The binder, an antibody Fv, covered a mostly helical surface of a phosphopantetheine binding protein from Streptomycetaceae, where a hydrophobic patch lay beside a run of acidic side chains and a short loop. All structures and binding outcomes here were computed predictions, and none was measured.

Target sequence: MTAPMSSGPTLQEFTALCADILGVPELAPESNFFDEGGDSISAARLAVELDERWELQIDMFEIFTAANIHELHSGMSEALSVE

Starting design: VH: EVQLQQSGAELVKPGASVKLSCTASGFILFNSNMHWVKQRPEQGLEWIGRIEVILSDAKYDPKFQGKATITADTSSNTAYLQLSSLTSEDTAVYYCARIRDLRYWGQGTTLTVSS VL: DIVLTQSQKFMSTSVGDRVSVTCKASQNVGDDLAWYQQKPGQSPKALIYSASSRASGVPDRFTGSGSGTDFTLTISNVQSEDLAEYFCQQNSRDPFTFGGGTKLEIK

Folding the sequences together gives this model.
């Protein structure tokens, strides 16, 4: 089963992707990606995986500036619903 | 719309090197992977490798280690496949393709290696 | 390397028929199996990804099924424009590999 291109990931899917990239068993959506061990390389991997899985291209600046995973996901969802 | 525009056909001599290009439109190459595939009539389709452009990290099928080098130039939204020490076995059509399930393909570049 | 075997290299059918192209993987690839169509003189075109998901613009007469090691591309109500070669591809593990292809002829 694949997500529709215009939908992007659910919060649960996005949080699981972040956990997988960081190599941790689980994350809370309220966690900050970088506080949980993220760096510029893992942020780049996150950007690539969003493109590969959902054709969603995100600026790494948005990853660096989000307060937590939940807010990063919310920002992506707003971008997808533009117009 | 996503389009992958490849460079034109090449006729080269054995022992030379060649650099094939694939220019993307409709998406930003920097945030994506680009794959290269070789096709010969009797050997079918062979995956050469991919580049994760944002990481400047290329992965290759071991059969192409030392033969192929995959690079990208983000300013021109273009990926490259360089093939070295060319032999007749390198005569093929080469495709670039986007996304790991290869949903988008370029038109192909025919390379002929002939003495 | 994961070997993908398409046991039928050639198939012949008629407009309106139902035809099935098979692909067997040497190792479990889960759902990481795609199908491509290549018409003479053209680039491959994606038909199916993730074993059963239809790519954009692909008619619903093309369906993919299977999981693990055994996969099938089914073409219902075959049309004359379906004259092509069909191959499977796995993207579960590097290196990605392709099946040898199945050429479909329309009588």
């Amino acid at each position: 089963m694949t997500a529709p291109m215009s939908s992007g990931p659910t919060l649960q899917e996005f949080t699981a992707l972040c956990a997988d990239i960081l190599g941790v068993p689980e994350l809370a959506p309220e966690s900050n990606f970088f506080d949980e061990g993220g760096d510029s390389i893992s942020a780049a991997r996150l950007a690539v995986e969003l493109d590969e899985r959902w054709e969603l291209q995100i600026d790494m600046f948005e990853i660096f500036t989000a307060a937590n995973i939940h807010e990063l996901h919310s920002g992506m969802s707003e971008a997808l619903s533009v117009e | 719309e996503v389009q992958l525009q490849q460079s034109g056909a090449e006729l080269v001599k054995p022992g030379a090197s060649v650099k094939l290009s694939c220019t993307a439109s409709g998406f930003i190459l920097f945030n994506s992977n680009m794959h290269w595939v070789k096709q010969r009539p009797e050997q079918g389709l062979e995956w050469i490798g991919r580049i994760e452009v944002i990481l400047s990290d290329a992965k290759y099928d071991p059969k192409f280690q030392g033969k192929a080098t995959i690079t990208a130039d983000t300013s021109s939204n273009t990926a490259y496949l360089q093939l070295s020490s060319l032999t007749s076995e390198d005569t093929a059509v080469y495709y670039c393709a986007r996304i790991r399930d290869l949903r988008y393909w370029g038109q192909g570049t025919t390379l002929t290696v002939s003495s | 390397d994961i070997v993908l075997t398409q046991s039928q290299k050639f198939m012949s059918t008629s407009v309106g028929d139902r035809v099935s192209v098979t692909c067997k993987a040497s190792q479990n690839v889960g759902d990481d199996l795609a199908w491509y169509q290549q018409k003479p003189g053209q680039s491959p075109k994606a038909l199916i990804y993730s074993a059963s998901s239809r790519a954009s613009g692909v008619p619903d007469r093309f369906t993919g099924s299977g999981s693990g090691t055994d996969f099938t591309l089914t073409i219902s109500n075959v049309q004359s424009e379906d004259l092509a070669e069909y191959f499977c591809q796995q993207n579960s593990r590097d290196p990605f590999t392709f099946g040898g292809g199945t050429k479909l002829e329309i009588k």

Residues were numbered sequentially along each chain, not by an antibody scheme. Each round applied one or more swaps to the working design, the best one up to that point.

Round 1 combined heavy-chain Phe27 to Leu, heavy-chain Ile54 to Leu and light-chain Ser53 to Asp. Ile54, in CDR-H2, had rested on target Ala44 and Met60, while Phe27 and Ser53 had only grazed target Gln57 and Met1, respectively. With these swaps, predicted affinity fell. The variant could not be placed reliably on the target, and no single swap could be blamed.

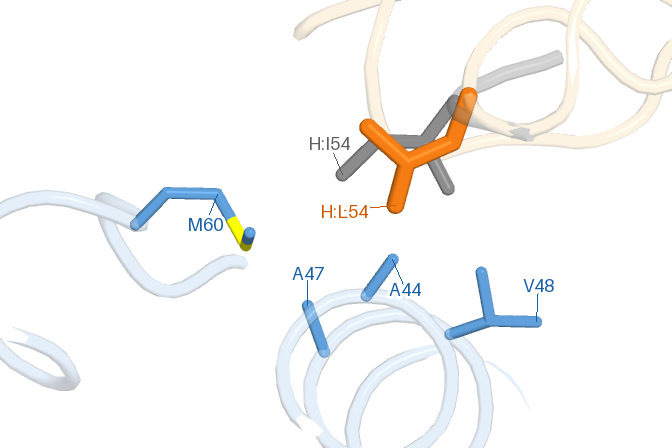
Heavy-chain Ile54 to Leu, with the old side chain in gray, the new one in orange, and target Ala44, Ala47, Val48 and Met60 in blue. The close-ups each come from a single predicted structure, whose polar contacts are dashed; some don't hold up in repeat predictions, and the text doesn't count them.

Round 2 changed heavy-chain Arg98 to Tyr in CDR-H3, where the arginine had formed salt bridges with target Asp51 and Glu55. The swap was predicted to make the binder less potent than the working design. No dependable pose emerged, plausibly because a neutral ring could not replace a positive charge facing these carboxylates.

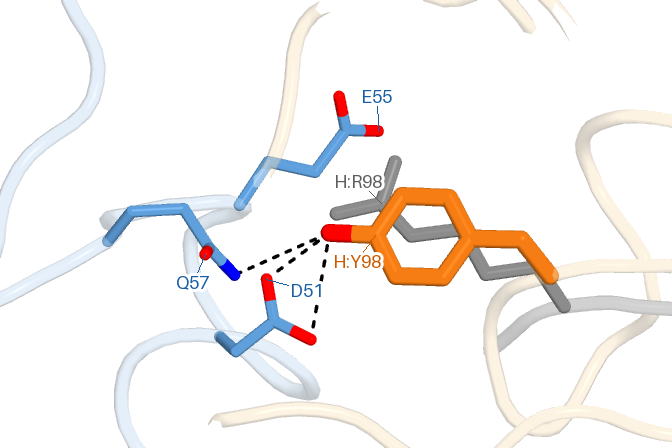
Heavy-chain Arg98 to Tyr, beside target Asp51, Glu55 and Gln57.

Round 3 changed heavy-chain Leu55 to Phe in CDR-H2, where the leucine had lain against target Ile41 and Ala44. The modelled affinity exceeded that of the working design, and the swap was kept. The ring packed against target Ala44 and Arg45, and its broad, flat face probably covered this part of the helix better.

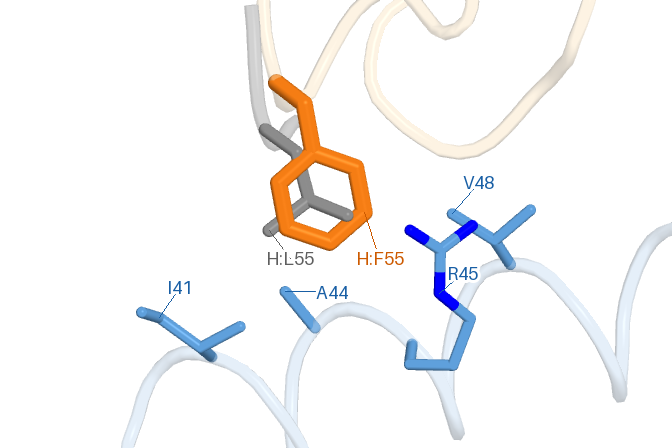
Heavy-chain Leu55 to Phe, with target Ile41, Ala44, Arg45 and Val48.

Round 4 made three heavy-chain swaps: Asn31 to Thr, Phe55 to Gly and Arg98 to Tyr. Asn31, in CDR-H1, had touched target Gln57 and hydrogen-bonded to the backbone of target Ile58, while Phe55 and Arg98 had made the contacts just described. Computed affinity was far lower than the working design's. No trustworthy complex was obtained. Removing both a packing ring and a paired charge was a likely cause, though the threonine's share was unknown.

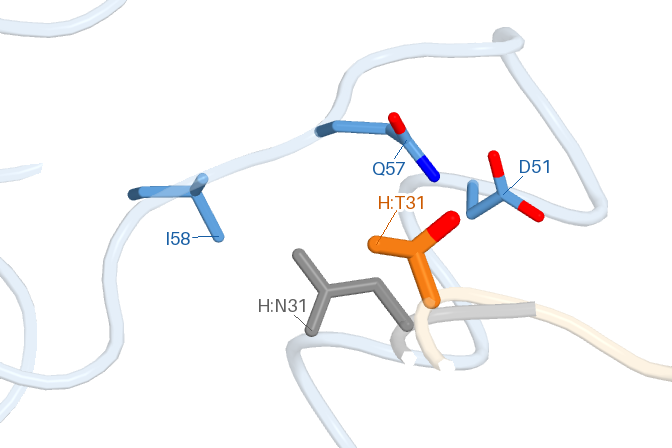
Heavy-chain Asn31 to Thr, laid onto the earlier design's pose near target Asp51, Gln57 and Ile58.

Round 5 changed heavy-chain Asp101 to Tyr, at a CDR-H3 position with no consistent target contact. With this swap, the complex was expected to be less stable. The tyrosine hydrogen-bonded to target Glu55, but neighbouring heavy-chain Arg100 traded a salt bridge with target Glu52 for simple packing. That exchange may have cost more than the new bond returned.

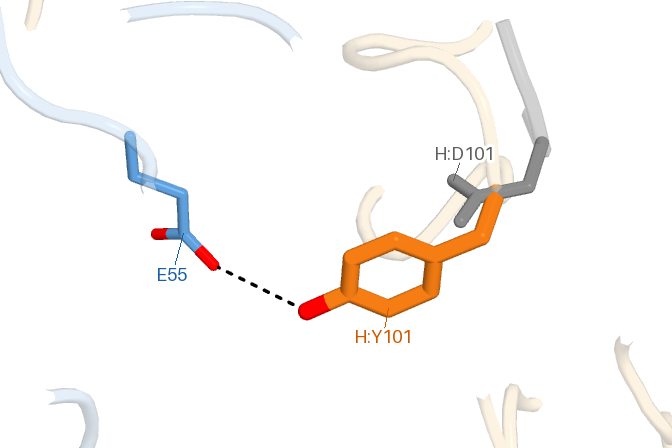
Heavy-chain Asp101 to Tyr, next to target Glu55.

Round 6 changed light-chain Asp31 to Thr in CDR-L1, where the aspartate had made no lasting contact with the target. Predicted affinity stayed about where it was, and the swap was not kept. The threonine did not engage the target either, which suggested that the position lay outside the interface.

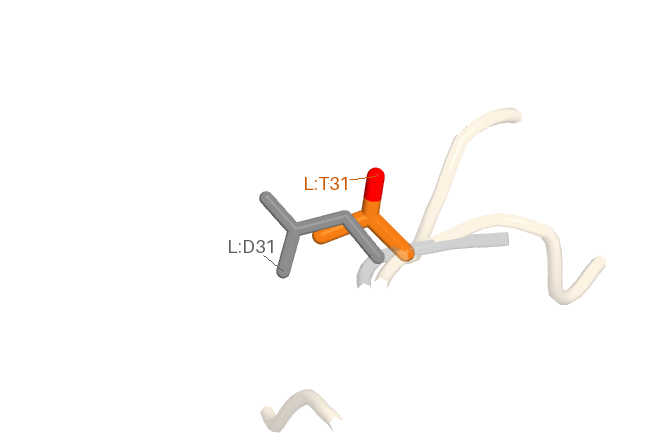
Light-chain Asp31 to Thr, with no target residue near enough to be drawn.

Round 7 changed heavy-chain Arg98 to Trp, again replacing the partner of target Asp51 and Glu55. The swap rendered the binder far less potent in the prediction. The variant had no reliable pose. As with tyrosine, the missing charge was a likely reason, and the bulkier indole may also have been hard to accommodate.

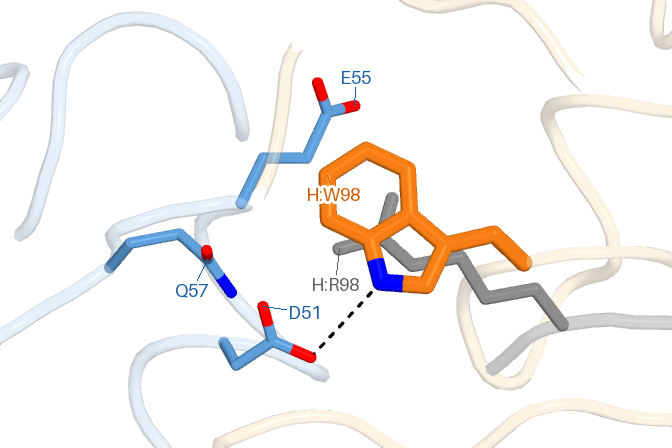
Heavy-chain Arg98 to Trp, beside target Asp51, Glu55 and Gln57.

Round 8 combined heavy-chain Asn31 to Phe, heavy-chain Asp101 to Tyr and light-chain Ala55 to Phe in CDR-L2. Of the old residues, only Asn31 had steadily engaged the target, at Gln57 and Ile58. The predicted affinity exceeded that of the working design, and all three swaps were carried forward.

Heavy-chain Phe31 settled against target Met60, heavy-chain Tyr101 brushed target Glu52, and light-chain Phe55 found no regular partner. Heavy-chain Arg103 gained packing on target Glu55, while heavy-chain Arg100 lost both its salt bridge with target Glu49 and its closeness to the like-charged target Arg53. An aromatic ring on methionine was a plausible benefit, but it was not isolated. Since the tyrosine alone had been unfavorable, the gain probably depended on one or both of its companions.

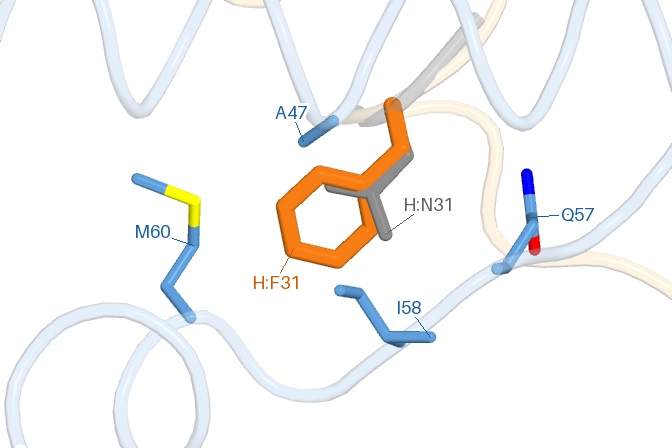
Heavy-chain Asn31 to Phe, with target Ala47, Gln57, Ile58 and Met60.

Round 9 changed heavy-chain Ser32 to Asn in CDR-H1, where the serine had hydrogen-bonded to target Asp51. The variant's modelled affinity was far lower than the working design's. Its placement on the target was uncertain, but the result suggested a tight site that fitted a short hydroxyl better than a longer amide.

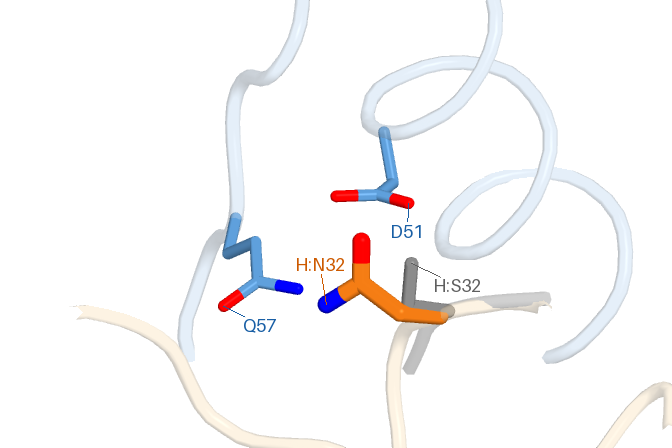
Heavy-chain Ser32 to Asn, laid onto the earlier design's pose near target Asp51 and Gln57.

Round 10 brought together heavy-chain Phe27 to Leu, Glu52 to Trp and Ile99 to His. The phenylalanine had grazed target Gln57, the glutamate had paired with target Arg45 and touched target Val48, and the isoleucine had leaned on target Glu55. With these swaps, predicted affinity fell sharply.

The leucine still grazed target Gln57, and the tryptophan only skimmed target Val48 and Glu52. The histidine touched target Met5, Glu52 and Glu55 and hydrogen-bonded to the target backbone at Asp51 and Glu52. The lost salt bridge may have outweighed these additions, or the histidine may have crowded CDR-H3.

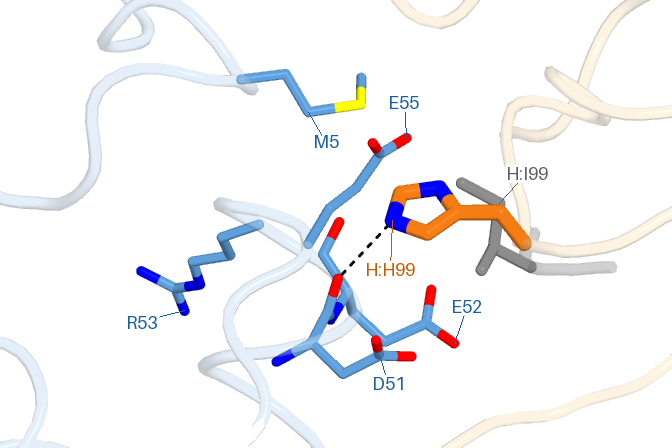
Heavy-chain Ile99 to His, among target Met5, Asp51, Glu52, Arg53 and Glu55.

Round 11 paired heavy-chain Ile28 to Asn with heavy-chain Ile99 to Gly. Ile28 had bonded through its backbone to target Gln57, and Ile99 had rested on target Glu55. The computed affinity surpassed that of the working design, and both swaps were kept.

The asparagine preserved the backbone bond, and the glycine scarcely reached target Glu52. Elsewhere in the heavy chain, Phe31 and Ser32 gained contacts with target Gln57 and Arg100 regained its salt bridge with target Glu49, although Asn33 lost a hydrogen bond to target Glu52. The pair may have helped by letting neighbouring residues seat better.

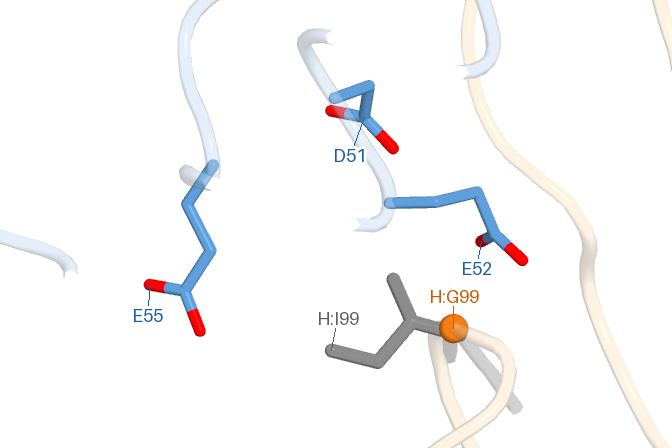
Heavy-chain Ile99 to Gly, near target Asp51, Glu52 and Glu55.

Round 12 made the heavy-chain swaps Phe31 to Trp, Ile54 to Phe and Tyr101 to Gly. In the working design, Phe31 lay on target Ala47, Gln57 and Met60, Ile54 on target Ala44 and Val48, and Tyr101 on target Met5. The resulting complex was expected to be far less stable.

The tryptophan covered target Ala44, Ala47 and Met60, the new phenylalanine kept only target Ala44, and the glycine had no steady contact. Heavy-chain Arg100 lost its salt bridges with target Glu49 and Glu52. Larger rings may have displaced the binder, or removing the tyrosine may have loosened CDR-H3.

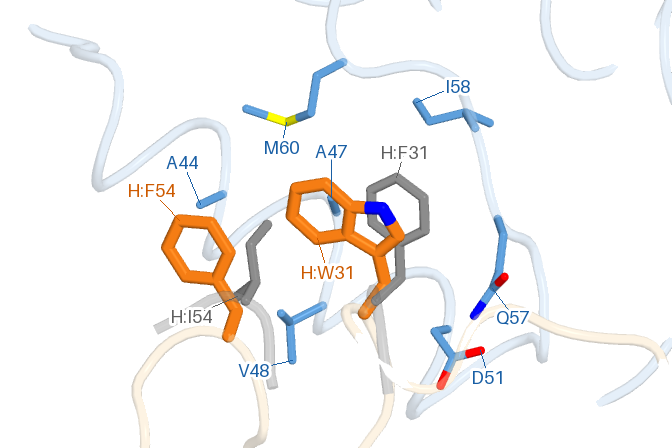
Heavy-chain Phe31 to Trp and Ile54 to Phe, with target residues including Ala44, Ala47, Val48 and Met60.

Round 13 combined heavy-chain Asn28 to Leu, heavy-chain Phe55 to Tyr and light-chain Phe55 to Asp. The asparagine had held its backbone bond to target Gln57, the heavy-chain ring had covered target Ile41, Ala44 and Arg45, and the light-chain ring had by then reached target Met5. These swaps were predicted to leave the binder much less potent.

The leucine kept the backbone bond. The tyrosine touched target Ala44 and hydrogen-bonded to the target backbone at Ile41 and Arg45, while the aspartate made no lasting contact. Salt bridges from heavy-chain Glu52 to target Arg45 and from heavy-chain Arg100 to target Glu49 disappeared. Those losses, along with a new negative charge near an acidic target, could have explained the drop.

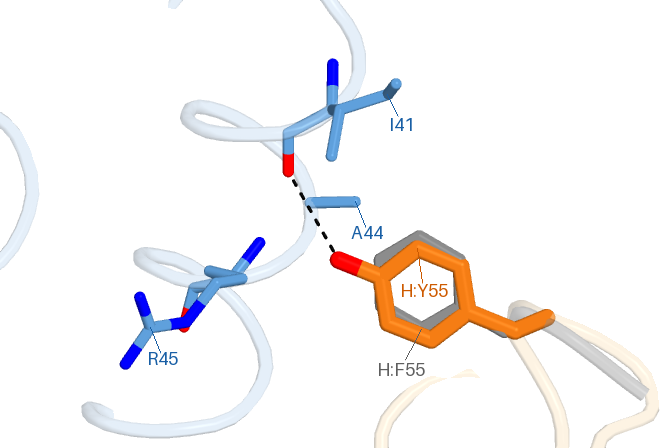
Heavy-chain Phe55 to Tyr, against target Ile41, Ala44 and Arg45.

Round 14 paired heavy-chain Phe31 to Asn with heavy-chain Arg103 to His. The ring had covered target Ala47, Gln57 and Met60, and the arginine had packed and formed a salt bridge with target Glu55. Modelled affinity was about the same as the working design's, and neither swap was kept.

The asparagine touched target Asp51 and Gln57 and bonded again to the backbone of target Ile58. The histidine packed against target Glu55 and hydrogen-bonded to it, while heavy-chain Tyr104 lost its hold on that residue. Gains and losses apparently balanced.

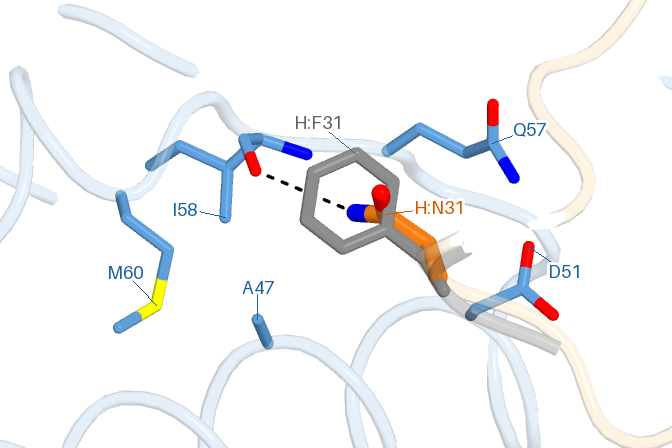
Heavy-chain Phe31 to Asn, with target Ala47, Asp51, Gln57, Ile58 and Met60.

Round 15 made the heavy-chain swaps Phe27 to Thr, Arg100 to Lys and Tyr101 to Met. Phe27 had grazed target Gln57, Arg100 had bridged target Glu49 and Glu52 despite nearby target Arg53, and Tyr101 had rested on target Met5. With these swaps, the complex was expected to be less stable.

The threonine hydrogen-bonded to target Gln57, but the lysine retained only a backbone bond to target Glu52, which the methionine merely brushed. Heavy-chain Ser32 also lost its bonds to target Asp51 and Gln57. Lysine may have been unable to span the carboxylates as arginine's forked head had, though its effect was not isolated.

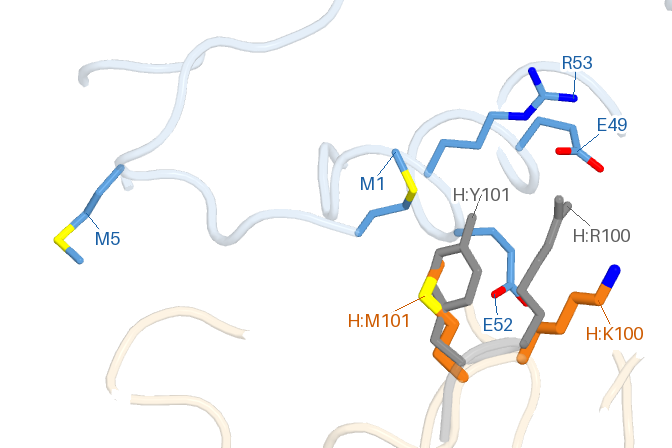
Heavy-chain Arg100 to Lys and Tyr101 to Met, with target Met1, Met5, Glu49, Glu52 and Arg53.

The best design overall came from round 11 and was predicted to bind far better than the start, with a confidently modelled interface. It carried heavy-chain Ile28 to Asn, Asn31 to Phe, Leu55 to Phe, Ile99 to Gly and Asp101 to Tyr, plus light-chain Ala55 to Phe.

Final design: VH: EVQLQQSGAELVKPGASVKLSCTASGFNLFFSNMHWVKQRPEQGLEWIGRIEVIFSDAKYDPKFQGKATITADTSSNTAYLQLSSLTSEDTAVYYCARGRYLRYWGQGTTLTVSS VL: DIVLTQSQKFMSTSVGDRVSVTCKASQNVGDDLAWYQQKPGQSPKALIYSASSRFSGVPDRFTGSGSGTDFTLTISNVQSEDLAEYFCQQNSRDPFTFGGGTKLEIK

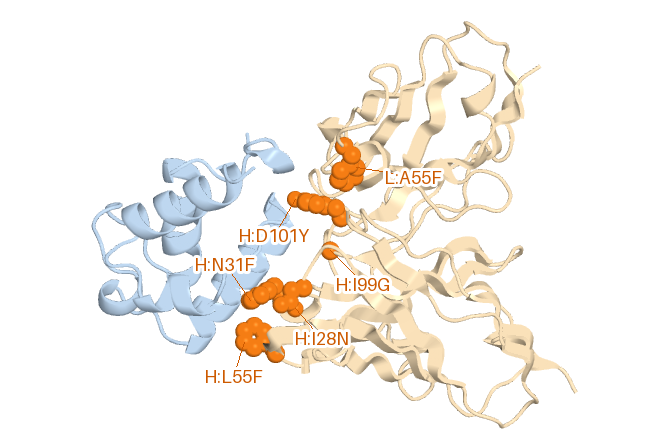
The whole final complex, with the target in pale blue, the binder in pale orange and the side chains that differed from the start as orange spheres.

The predictions favored a binder that met the target's acidic Glu49, Asp51, Glu52 and Glu55 with heavy-chain arginines at 98, 100 and 103, supported by a small hydroxyl at heavy-chain 32. On the target helix from Ile41 to Val48, they favored heavy-chain Phe55 and Ile54, with heavy-chain Glu52 opposite target Arg45. Single swaps gave the clearest support to heavy-chain Arg98, Ser32 and Phe55. Support came only from combinations for glycine at heavy-chain 99, for rings at heavy-chain 101 and light-chain 55 over target Met5, and for heavy-chain Phe31 on target Met60. Heavy-chain Asn31 and His103 together served about as well as Phe31 and Arg103.

The predictions disfavored aromatic replacements for heavy-chain Arg98 and an amide at heavy-chain 32. They also went against combinations that stripped the rings from target Met5 or broke the salt bridge to target Arg45, even when new hydrogen bonds formed elsewhere.